Q: The target is the chi subunit of bacterial DNA polymerase III.

Target sequence: MTRVDFYFNADDKAEVARKLAAKAYQAGQCALLYTADERLAGELDEGLWTAQPLAFIPHVRCGHPQAAATPILIGASDEGLKTHDLLINLADERPPQFSRFERLIEIVSRDPADRERARERYRFYQERGYPLHNVDLDKKNSR

Starting minibinder sequence: MKVEYDPGSGRYWFEIVDESGRRLLVKFRYDERRDRVEEIKIMEKLPGGAIALREEDEPELFRRIERLALEEVRRQR

Modelled complex:
């Protein structure tokens, strides 16, 4: 059963996603950074290359010839993903593939419209009995 | 070219552009007692991605990078 974690009070969704992807890679897991927004996909790519050079985080876009050999994918498809360990949702809608994954991470900014859309997704998971956990980035960052 | 050292991982690293213009990030371990570079990993930057290169596919590149890494770490001793 997919575990669903809501990370809320995010100031920078891309930064949160990159840090979580790095942790997954270091643990030997595969992750999909879920987005259809090409601008955000570029930001994630550039950040993974520049922000943690010693982490050595291989990543490609969905559909790239190296996708089957690459643990971190960026895009809106899980085709070619080696193992379905982690899905990180950077879209404002529920990823249709989410139940194939061991873990789904939802990231919620401080923006009221984003919070409202996230509340709708939270309710969907809750009504269907998915395990839910909340992570307050304000409390995590202060510790 | 300057090699960097990360005390947390015990690894050295540097970025280089190869003869064909590829951006490469190199990470390695240096064994001081044996004066050898070991555990070389090379990552290539792609448009929209980055991939790990394999020594089996690029043995000459790995040999050249090994020599370069060894020269640079010796210079810093």
């Amino acid at each position: 059963m997919t575990r669903v974690d809501f990370y809320f009070n995010a100031d920078d969704k891309a930064e949160v996603a990159r840090k979580l992807a790095a942790k997954a890679y270091q643990a030997g897991q595969c992750a999909l950074l879920y987005t259809a927004d090409e601008r955000l996909a570029g930001e994630l790519d550039e950040g993974l290359w520049t922000a943690q050079p010693l982490a050595f985080i291989p990543h490609v876009r969905c559909g790239h010839p190296q996708a089957a050999a690459t643990p971190i994918l960026i895009g809106a498809s899980d085709e070619g993903l080696k193992t379905h360990d982690l899905l990180i949702n950077l879209a404002d809608e529920r990823p249709p593939q989410f139940s194939r994954f061991e873990r789904l991470i939802e990231i919620v900014s401080r923006d009221p419209a984003d919070r409202e859309r996230a509340r709708e997704r939270y309710r969907f998971y809750q009504e269907r009995g998915y395990p839910l956990h909340n992570v307050d980035l304000d409390k995590k960052n202060s510790r | 070219m300057k090699v960097e050292y990360d005390p947390g991982s015990g690894r050295y690293w540097f970025e280089i552009v190869d003869e064909s213009g590829r951006r490469l990030l190199v990470k390695f371990r240096y064994d001081e007692r044996r004066d050898r570079v070991e555990e070389i990993k090379i990552m290539e930057k792609l448009p929209g991605g980055a991939i790990a290169l394999r020594e089996e596919d690029e043995p000459e590149l790995f040999r050249r990078i090994e020599r370069l890494a060894l020269e640079e770490v010796r210079r810093q001793r």

A: Every structure and every effect on binding here is a computer prediction, not a measurement.

Q: Is the binder mutant Met43Ala/Lys45Arg predicted to gain affinity?

A: No, predicted affinity is about unchanged, so the starting sequence remains the working design. Met43 lies against the target's Trp49, Phe56, Ile57 and Pro58, whereas alanine reaches only Phe56. Arg45 keeps lysine's salt bridge to target Asp45 and adds one to Glu46. The lost packing and the added charge pair may offset each other.

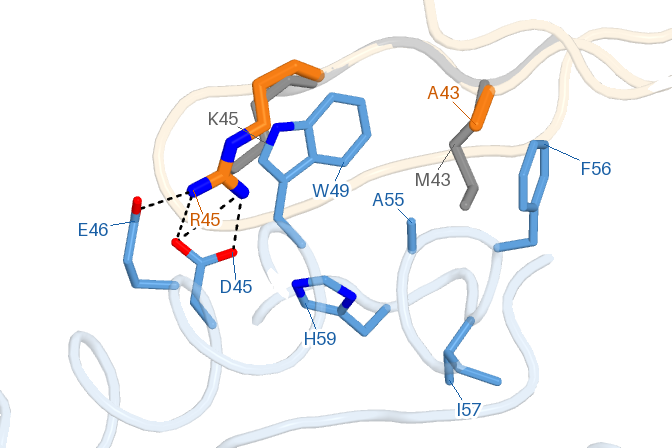
Met43Ala/Lys45Arg is shown with old side chains in gray, new ones in orange and target residues, including Asp45, Glu46, Trp49 and Phe56, in blue. In every panel, a dashed line is a polar contact in that particular model; only those that persist from model to model count as bonds in the text.

Q: Would Lys27Met/Lys45Arg hurt the binder's grip on the target?

A: No, it is predicted to improve it, and this becomes the working design. Arg45 again pairs with both Asp45 and Glu46 on a target helix, a job suited to its broad charged tip. Met27 trades lysine's hydrogen bond to the backbone of target Leu54 for packing against that residue, and still touches Phe56. Either mutation could be responsible.

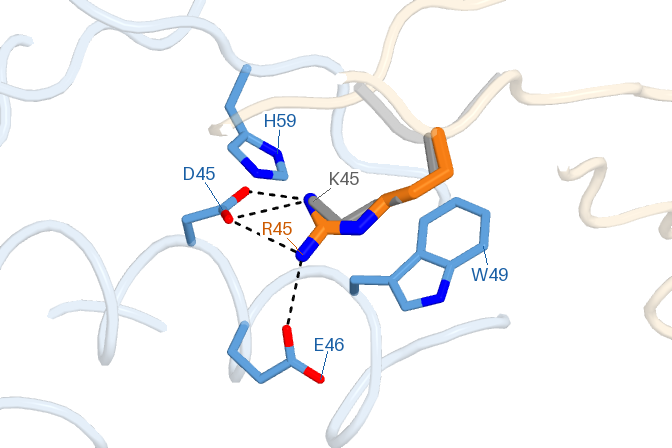
Lys45Arg is shown with target Asp45, Glu46, Trp49 and His59.

Q: Good or bad for binding: Leu24Phe/Ala50Leu?

A: Very bad, by prediction. The binder's Ala50 rests on target Trp49 and makes a backbone hydrogen bond with His59. Leucine keeps both and reaches Phe56, but binder Met43 loses target Trp49 and Ile57, which suggests crowding. Position 24 has little contact either way.

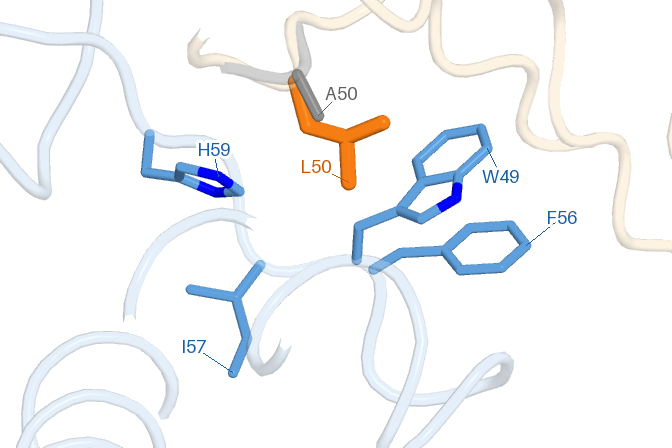
Ala50Leu is shown among target Trp49, Phe56, Ile57 and His59.

Q: Does Glu44Tyr/Gly49His raise affinity?

A: No, predicted affinity falls sharply. The binder's Gly49 bonds through its backbone to target Asp45. Histidine gives that up for contacts with target Val60, Arg61 and His64, and binder Gly48 takes over the Asp45 bond. This local rearrangement may be costly, though Tyr44, with no stable target contact, could also contribute.

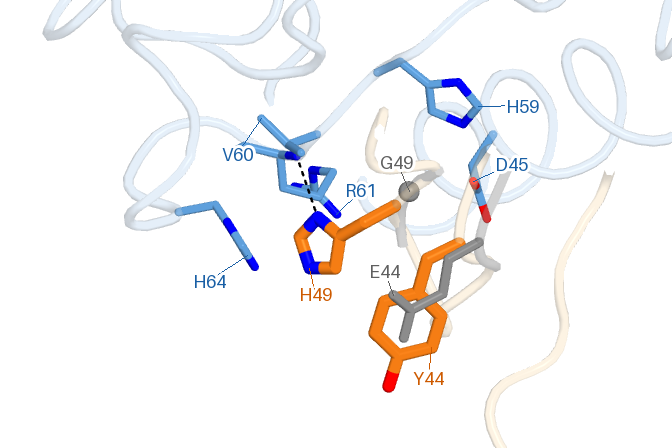
Glu44Tyr/Gly49His is shown with target Asp45, Val60, Arg61 and His64.

Q: Would Glu15Gly/Ala50Ile loosen the binder's hold?

A: Yes, it is expected to weaken binding greatly. Ile50 keeps the backbone bond to target His59 and now packs against it, but binder Met43 again loses target Trp49. The branched side chain may be too bulky here. Glu15 only grazes the target, but glycine could destabilize its strand.

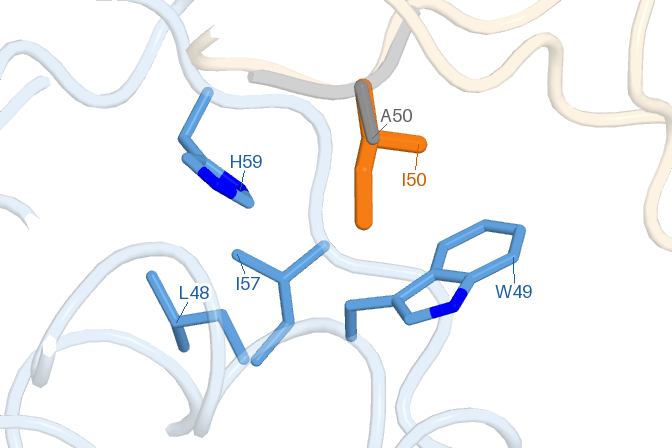
Ala50Ile is shown beside target Leu48, Trp49, Ile57 and His59.

Q: Is Leu25Arg/Met43Leu good or bad for binding?

A: Good, in the prediction, and both mutations join the working design. Arg25 preserves leucine's packing against target Trp49, Pro53 and Phe56 and adds hydrogen bonds to the backbones of Trp49 and Pro53. Arginine can do both because it has a hydrocarbon stem and a polar tip. Leu43 keeps methionine's contacts except target Ile57. The new bonds are a plausible cause, but neither mutation is tested alone.

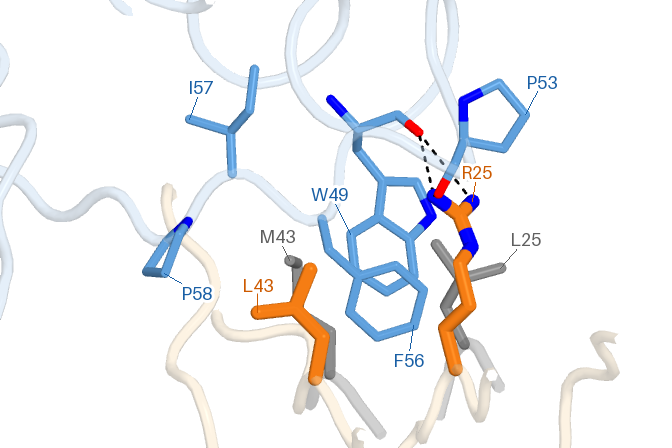
Leu25Arg/Met43Leu is shown with target Trp49, Pro53, Phe56, Ile57 and Pro58.

Q: Is Trp13Met/Arg25Val a gain-of-affinity mutant?

A: No, it reduces predicted affinity. Val25 still touches target Trp49 and Phe56, but loses Pro53 and cannot supply arginine's two hydrogen bonds, which may explain the drop. Position 13 also switches from target Leu54 to Pro53.

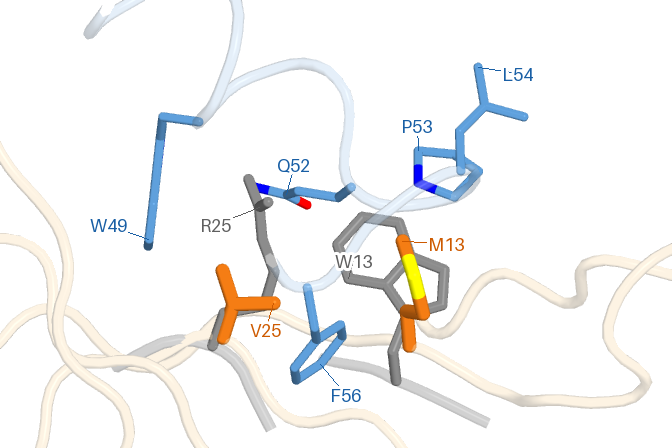
Trp13Met/Arg25Val is shown near target Trp49, Pro53, Leu54 and Phe56.

Q: Would Met27Lys/Ala52Leu hurt the grip?

A: No, the modelled grip improves, and the working design takes both. Restoring Lys27 brings back the hydrogen bond to the backbone of target Leu54. Leu52 settles against target Pro58, a nonpolar ring that alanine hardly reaches. The gain could come from either contact or both.

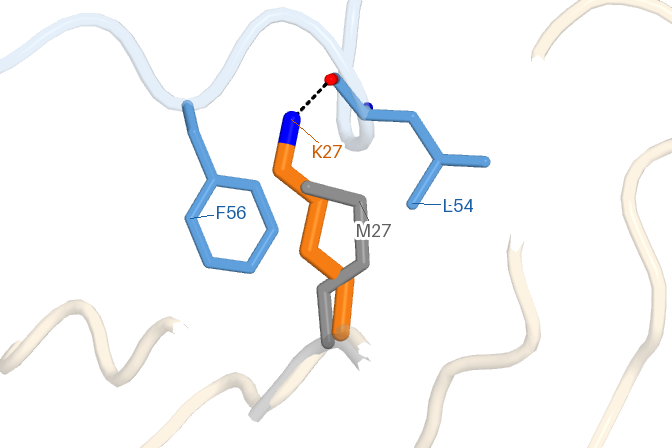
Met27Lys is shown with target Leu54 and Phe56.

Q: Good or bad for binding: Arg45Met/Leu46Trp?

A: Very bad: the prediction no longer places the binder reliably, so there are no new contacts to read. Uncharged methionine cannot replace Arg45's salt bridges to target Asp45 and Glu46. Tryptophan also adds bulk where Leu46 only brushes target Val60 and His64.

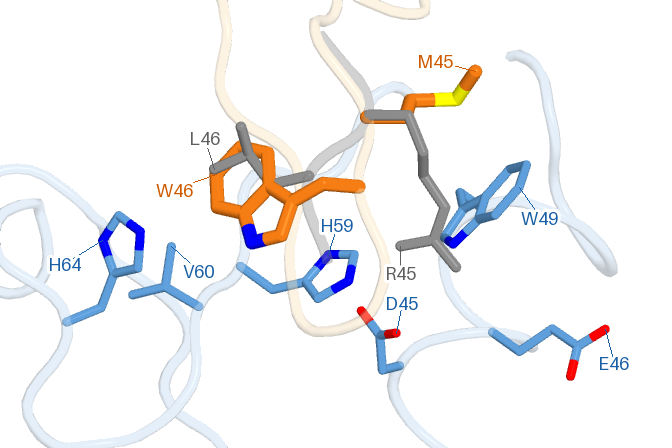
Arg45Met/Leu46Trp is shown with target Asp45, Glu46, Trp49, Val60 and His64.

Q: Does Arg25Trp/Ala50Asp increase affinity?

A: No, computed affinity drops steeply. Trp25 keeps arginine's packing partners but loses its hydrogen bonds to the target backbone. Asp50 retains the bond to target His59 while placing a negative charge close to target Asp45. Both repulsion and the missing bonds may count against it.

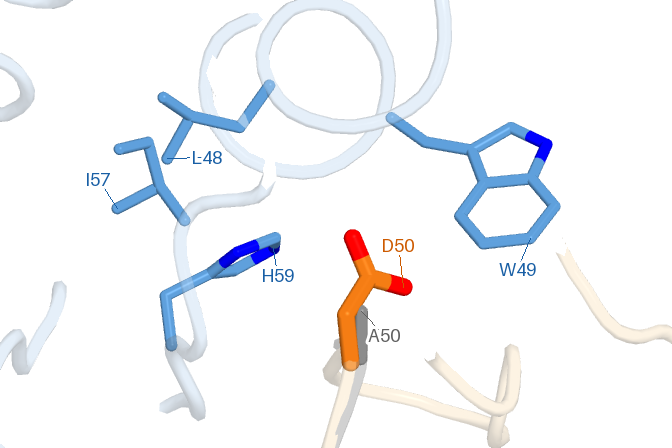
Ala50Asp is shown among target Leu48, Trp49, Ile57 and His59.

Q: Would Leu43Tyr/Arg77Gln weaken binding?

A: Yes, severely, according to the prediction. Tyr43 adds target Pro58 to leucine's contacts with Trp49 and Phe56, but binder Arg25 loses target Pro53 and binder Lys41 loses target Phe56. The large ring probably disturbs its neighbours, as loop position 77 has no lasting target contact before or after.

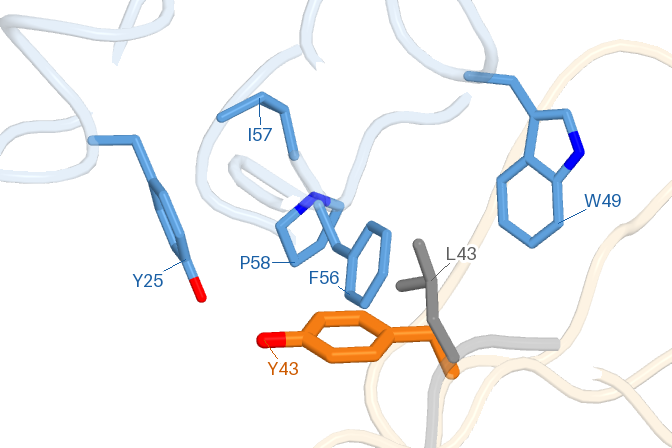
Leu43Tyr is shown with target Tyr25, Trp49, Phe56, Ile57 and Pro58.

Q: Is Arg25Ile/Ala50Phe good or bad for binding?

A: It is predicted to be very bad, with no trustworthy bound arrangement, so only chemistry offers clues. Isoleucine cannot make Arg25's side-chain hydrogen bonds, and phenylalanine may not fit where alanine meets target Trp49.

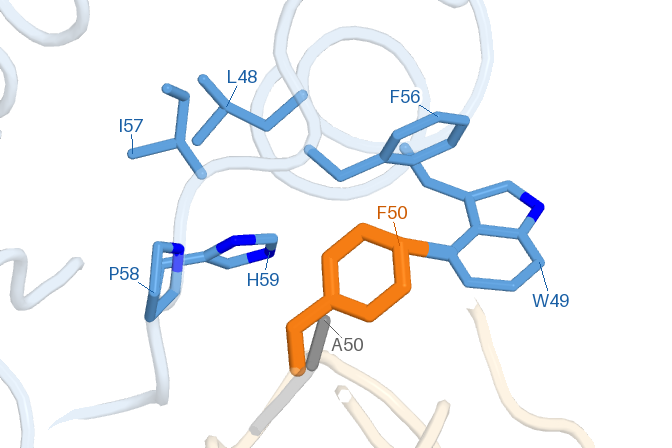
Ala50Phe is shown near target Trp49, Phe56, Pro58 and His59.

Q: Is Val26Leu/Gly48Ala a gain-of-affinity mutant?

A: No, predicted affinity is essentially unchanged, and the working design stays as it is. Either residue at position 26 only skims target Phe56. Ala48, in a binder loop, turns a glancing contact with target Arg61 into packing, without evident benefit.

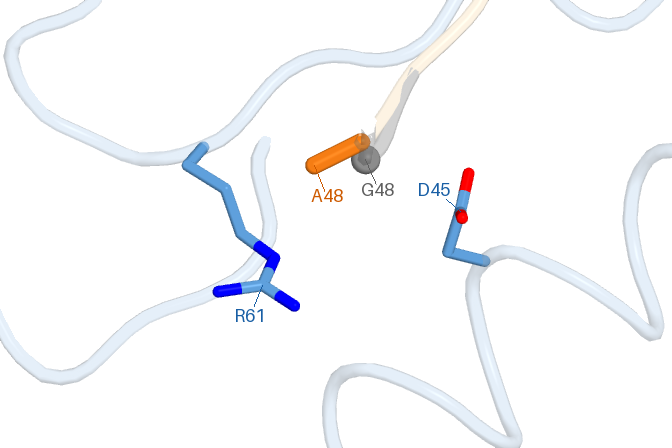
Gly48Ala is shown with target Asp45 and Arg61.

Q: Would Leu43Ala/Leu46Phe hurt the binder's hold?

A: No, binding is expected to hold steady, though neither mutation is kept. Ala43 still touches target Trp49 and Phe56, and Phe46 engages Val60 and His64 more fully than leucine. Binder Gly48 gains backbone bonds to target Asp45 and Arg61, and binder Leu52 reaches target Phe56. These additions may compensate for the smaller side chain at 43.

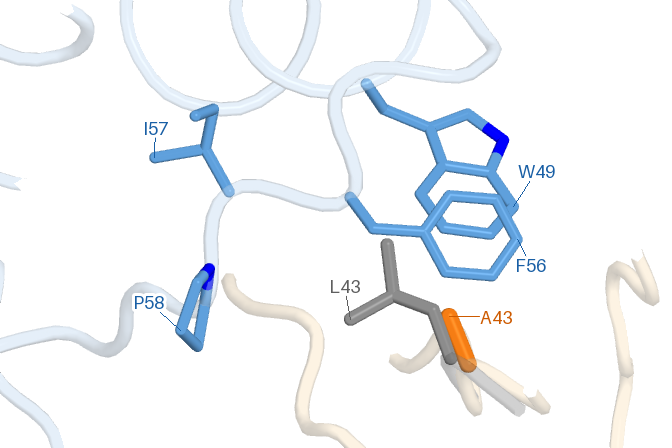
Leu43Ala is shown beside target Trp49, Phe56, Ile57 and Pro58.

Q: Good or bad for binding: Glu44Asp/Leu46Pro?

A: Bad, in the prediction. Only faint contacts disappear, Glu44's with target Trp49 and Leu46's with target Val60 and His64, and they explain little. Proline, rigid and lacking a backbone hydrogen bond donor, may distort the strand that carries binder Arg45.

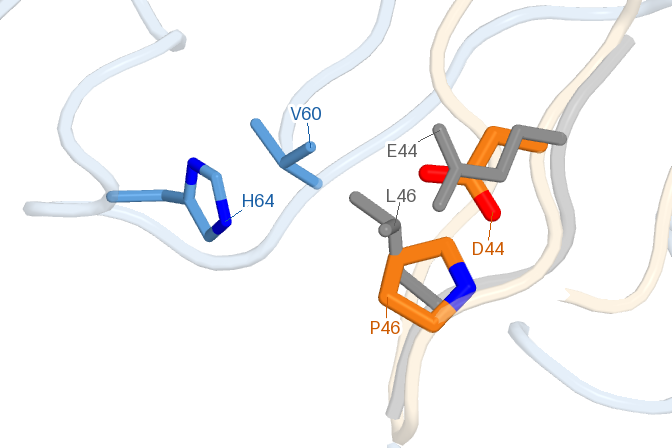
Glu44Asp/Leu46Pro is shown with target Val60 and His64.

Q: Does Glu44Gln/Arg54Asp improve affinity?

A: No, computed affinity stays about level, and the mutant is set aside. Gln44, like glutamate, only grazes target Trp49, and the binder's loop position 54 makes no consistent target contact with either charge.

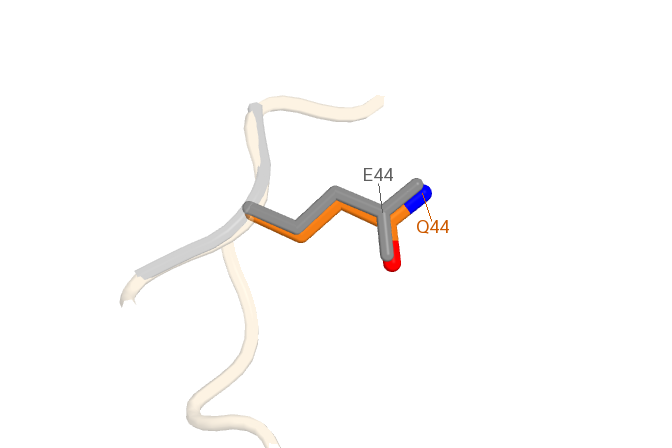
Glu44Gln is shown with no target residue near enough to draw.

Q: Would Arg45Lys/Gly49Arg loosen the grip?

A: Yes, it is predicted to weaken binding. Lys45 keeps both salt bridges here, and Arg49 keeps the backbone bond to target Asp45 while adding contacts with Val60 and His64. Elsewhere, however, binder Arg25 and Lys27 lose their bonds to target Pro53 and Leu54, respectively. A long side chain at 49 may shift how the binder sits.

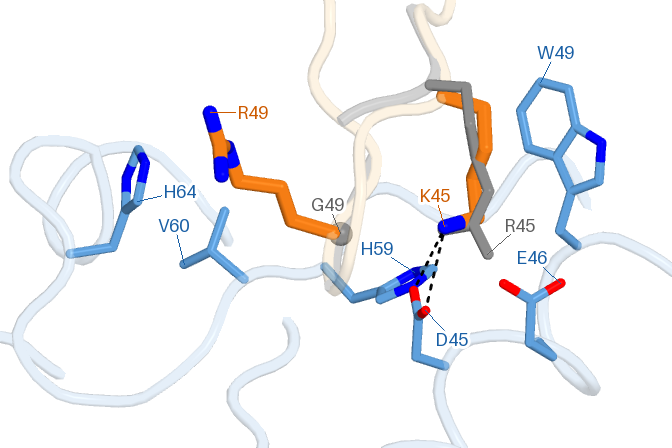
Arg45Lys/Gly49Arg is shown with target Asp45, Glu46, Trp49, Val60 and His64.

Q: Which design comes out best overall?

A: The one carrying Leu25Arg/Met43Leu/Lys45Arg/Ala52Leu, with position 27 back at its original lysine. It is predicted to bind far better than the start, and its interface is modelled with confidence.

Final sequence: MKVEYDPGSGRYWFEIVDESGRRLRVKFRYDERRDRVEEIKILERLPGGAILLREEDEPELFRRIERLALEEVRRQR

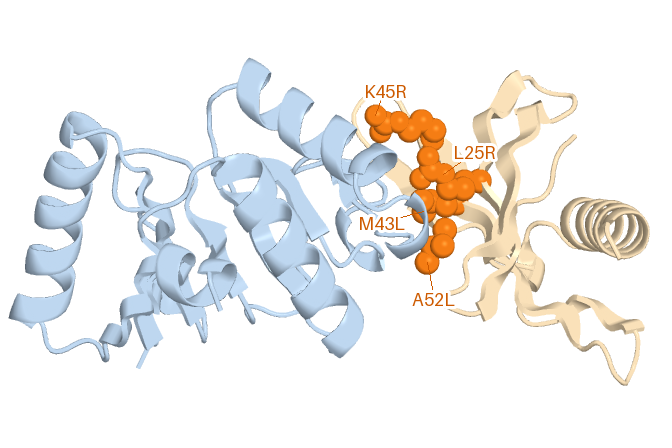
The whole final complex is shown with the target in pale blue, the binder in pale orange and side chains that differ from the start as orange spheres.

Q: What does this target want from a binder?

A: The predictions favor nonpolar packing over the target's Trp49, Phe56 and Pro58, supported by polar contacts. On the binder, that means arginine at 25 to pack and bond to the target backbone, and a positive charge at 45, preferably arginine, facing target Asp45 and Glu46. Lys27 adds a bond to the backbone of target Leu54, although methionine is also workable there. Leucines at 43 and 52 provide packing, with alanine tolerated at 43.

They also favor keeping the binder's Gly49 and Ala50 small, where their backbones bond to target Asp45 and His59. Every mutant that enlarges either fares worse, even when it adds contacts. The other things to avoid are a negative charge at 50, tyrosine at 43, proline at 46, and the loss of Arg25 or the charge at 45. Since all the mutations come in pairs, these preferences for single positions are inferences.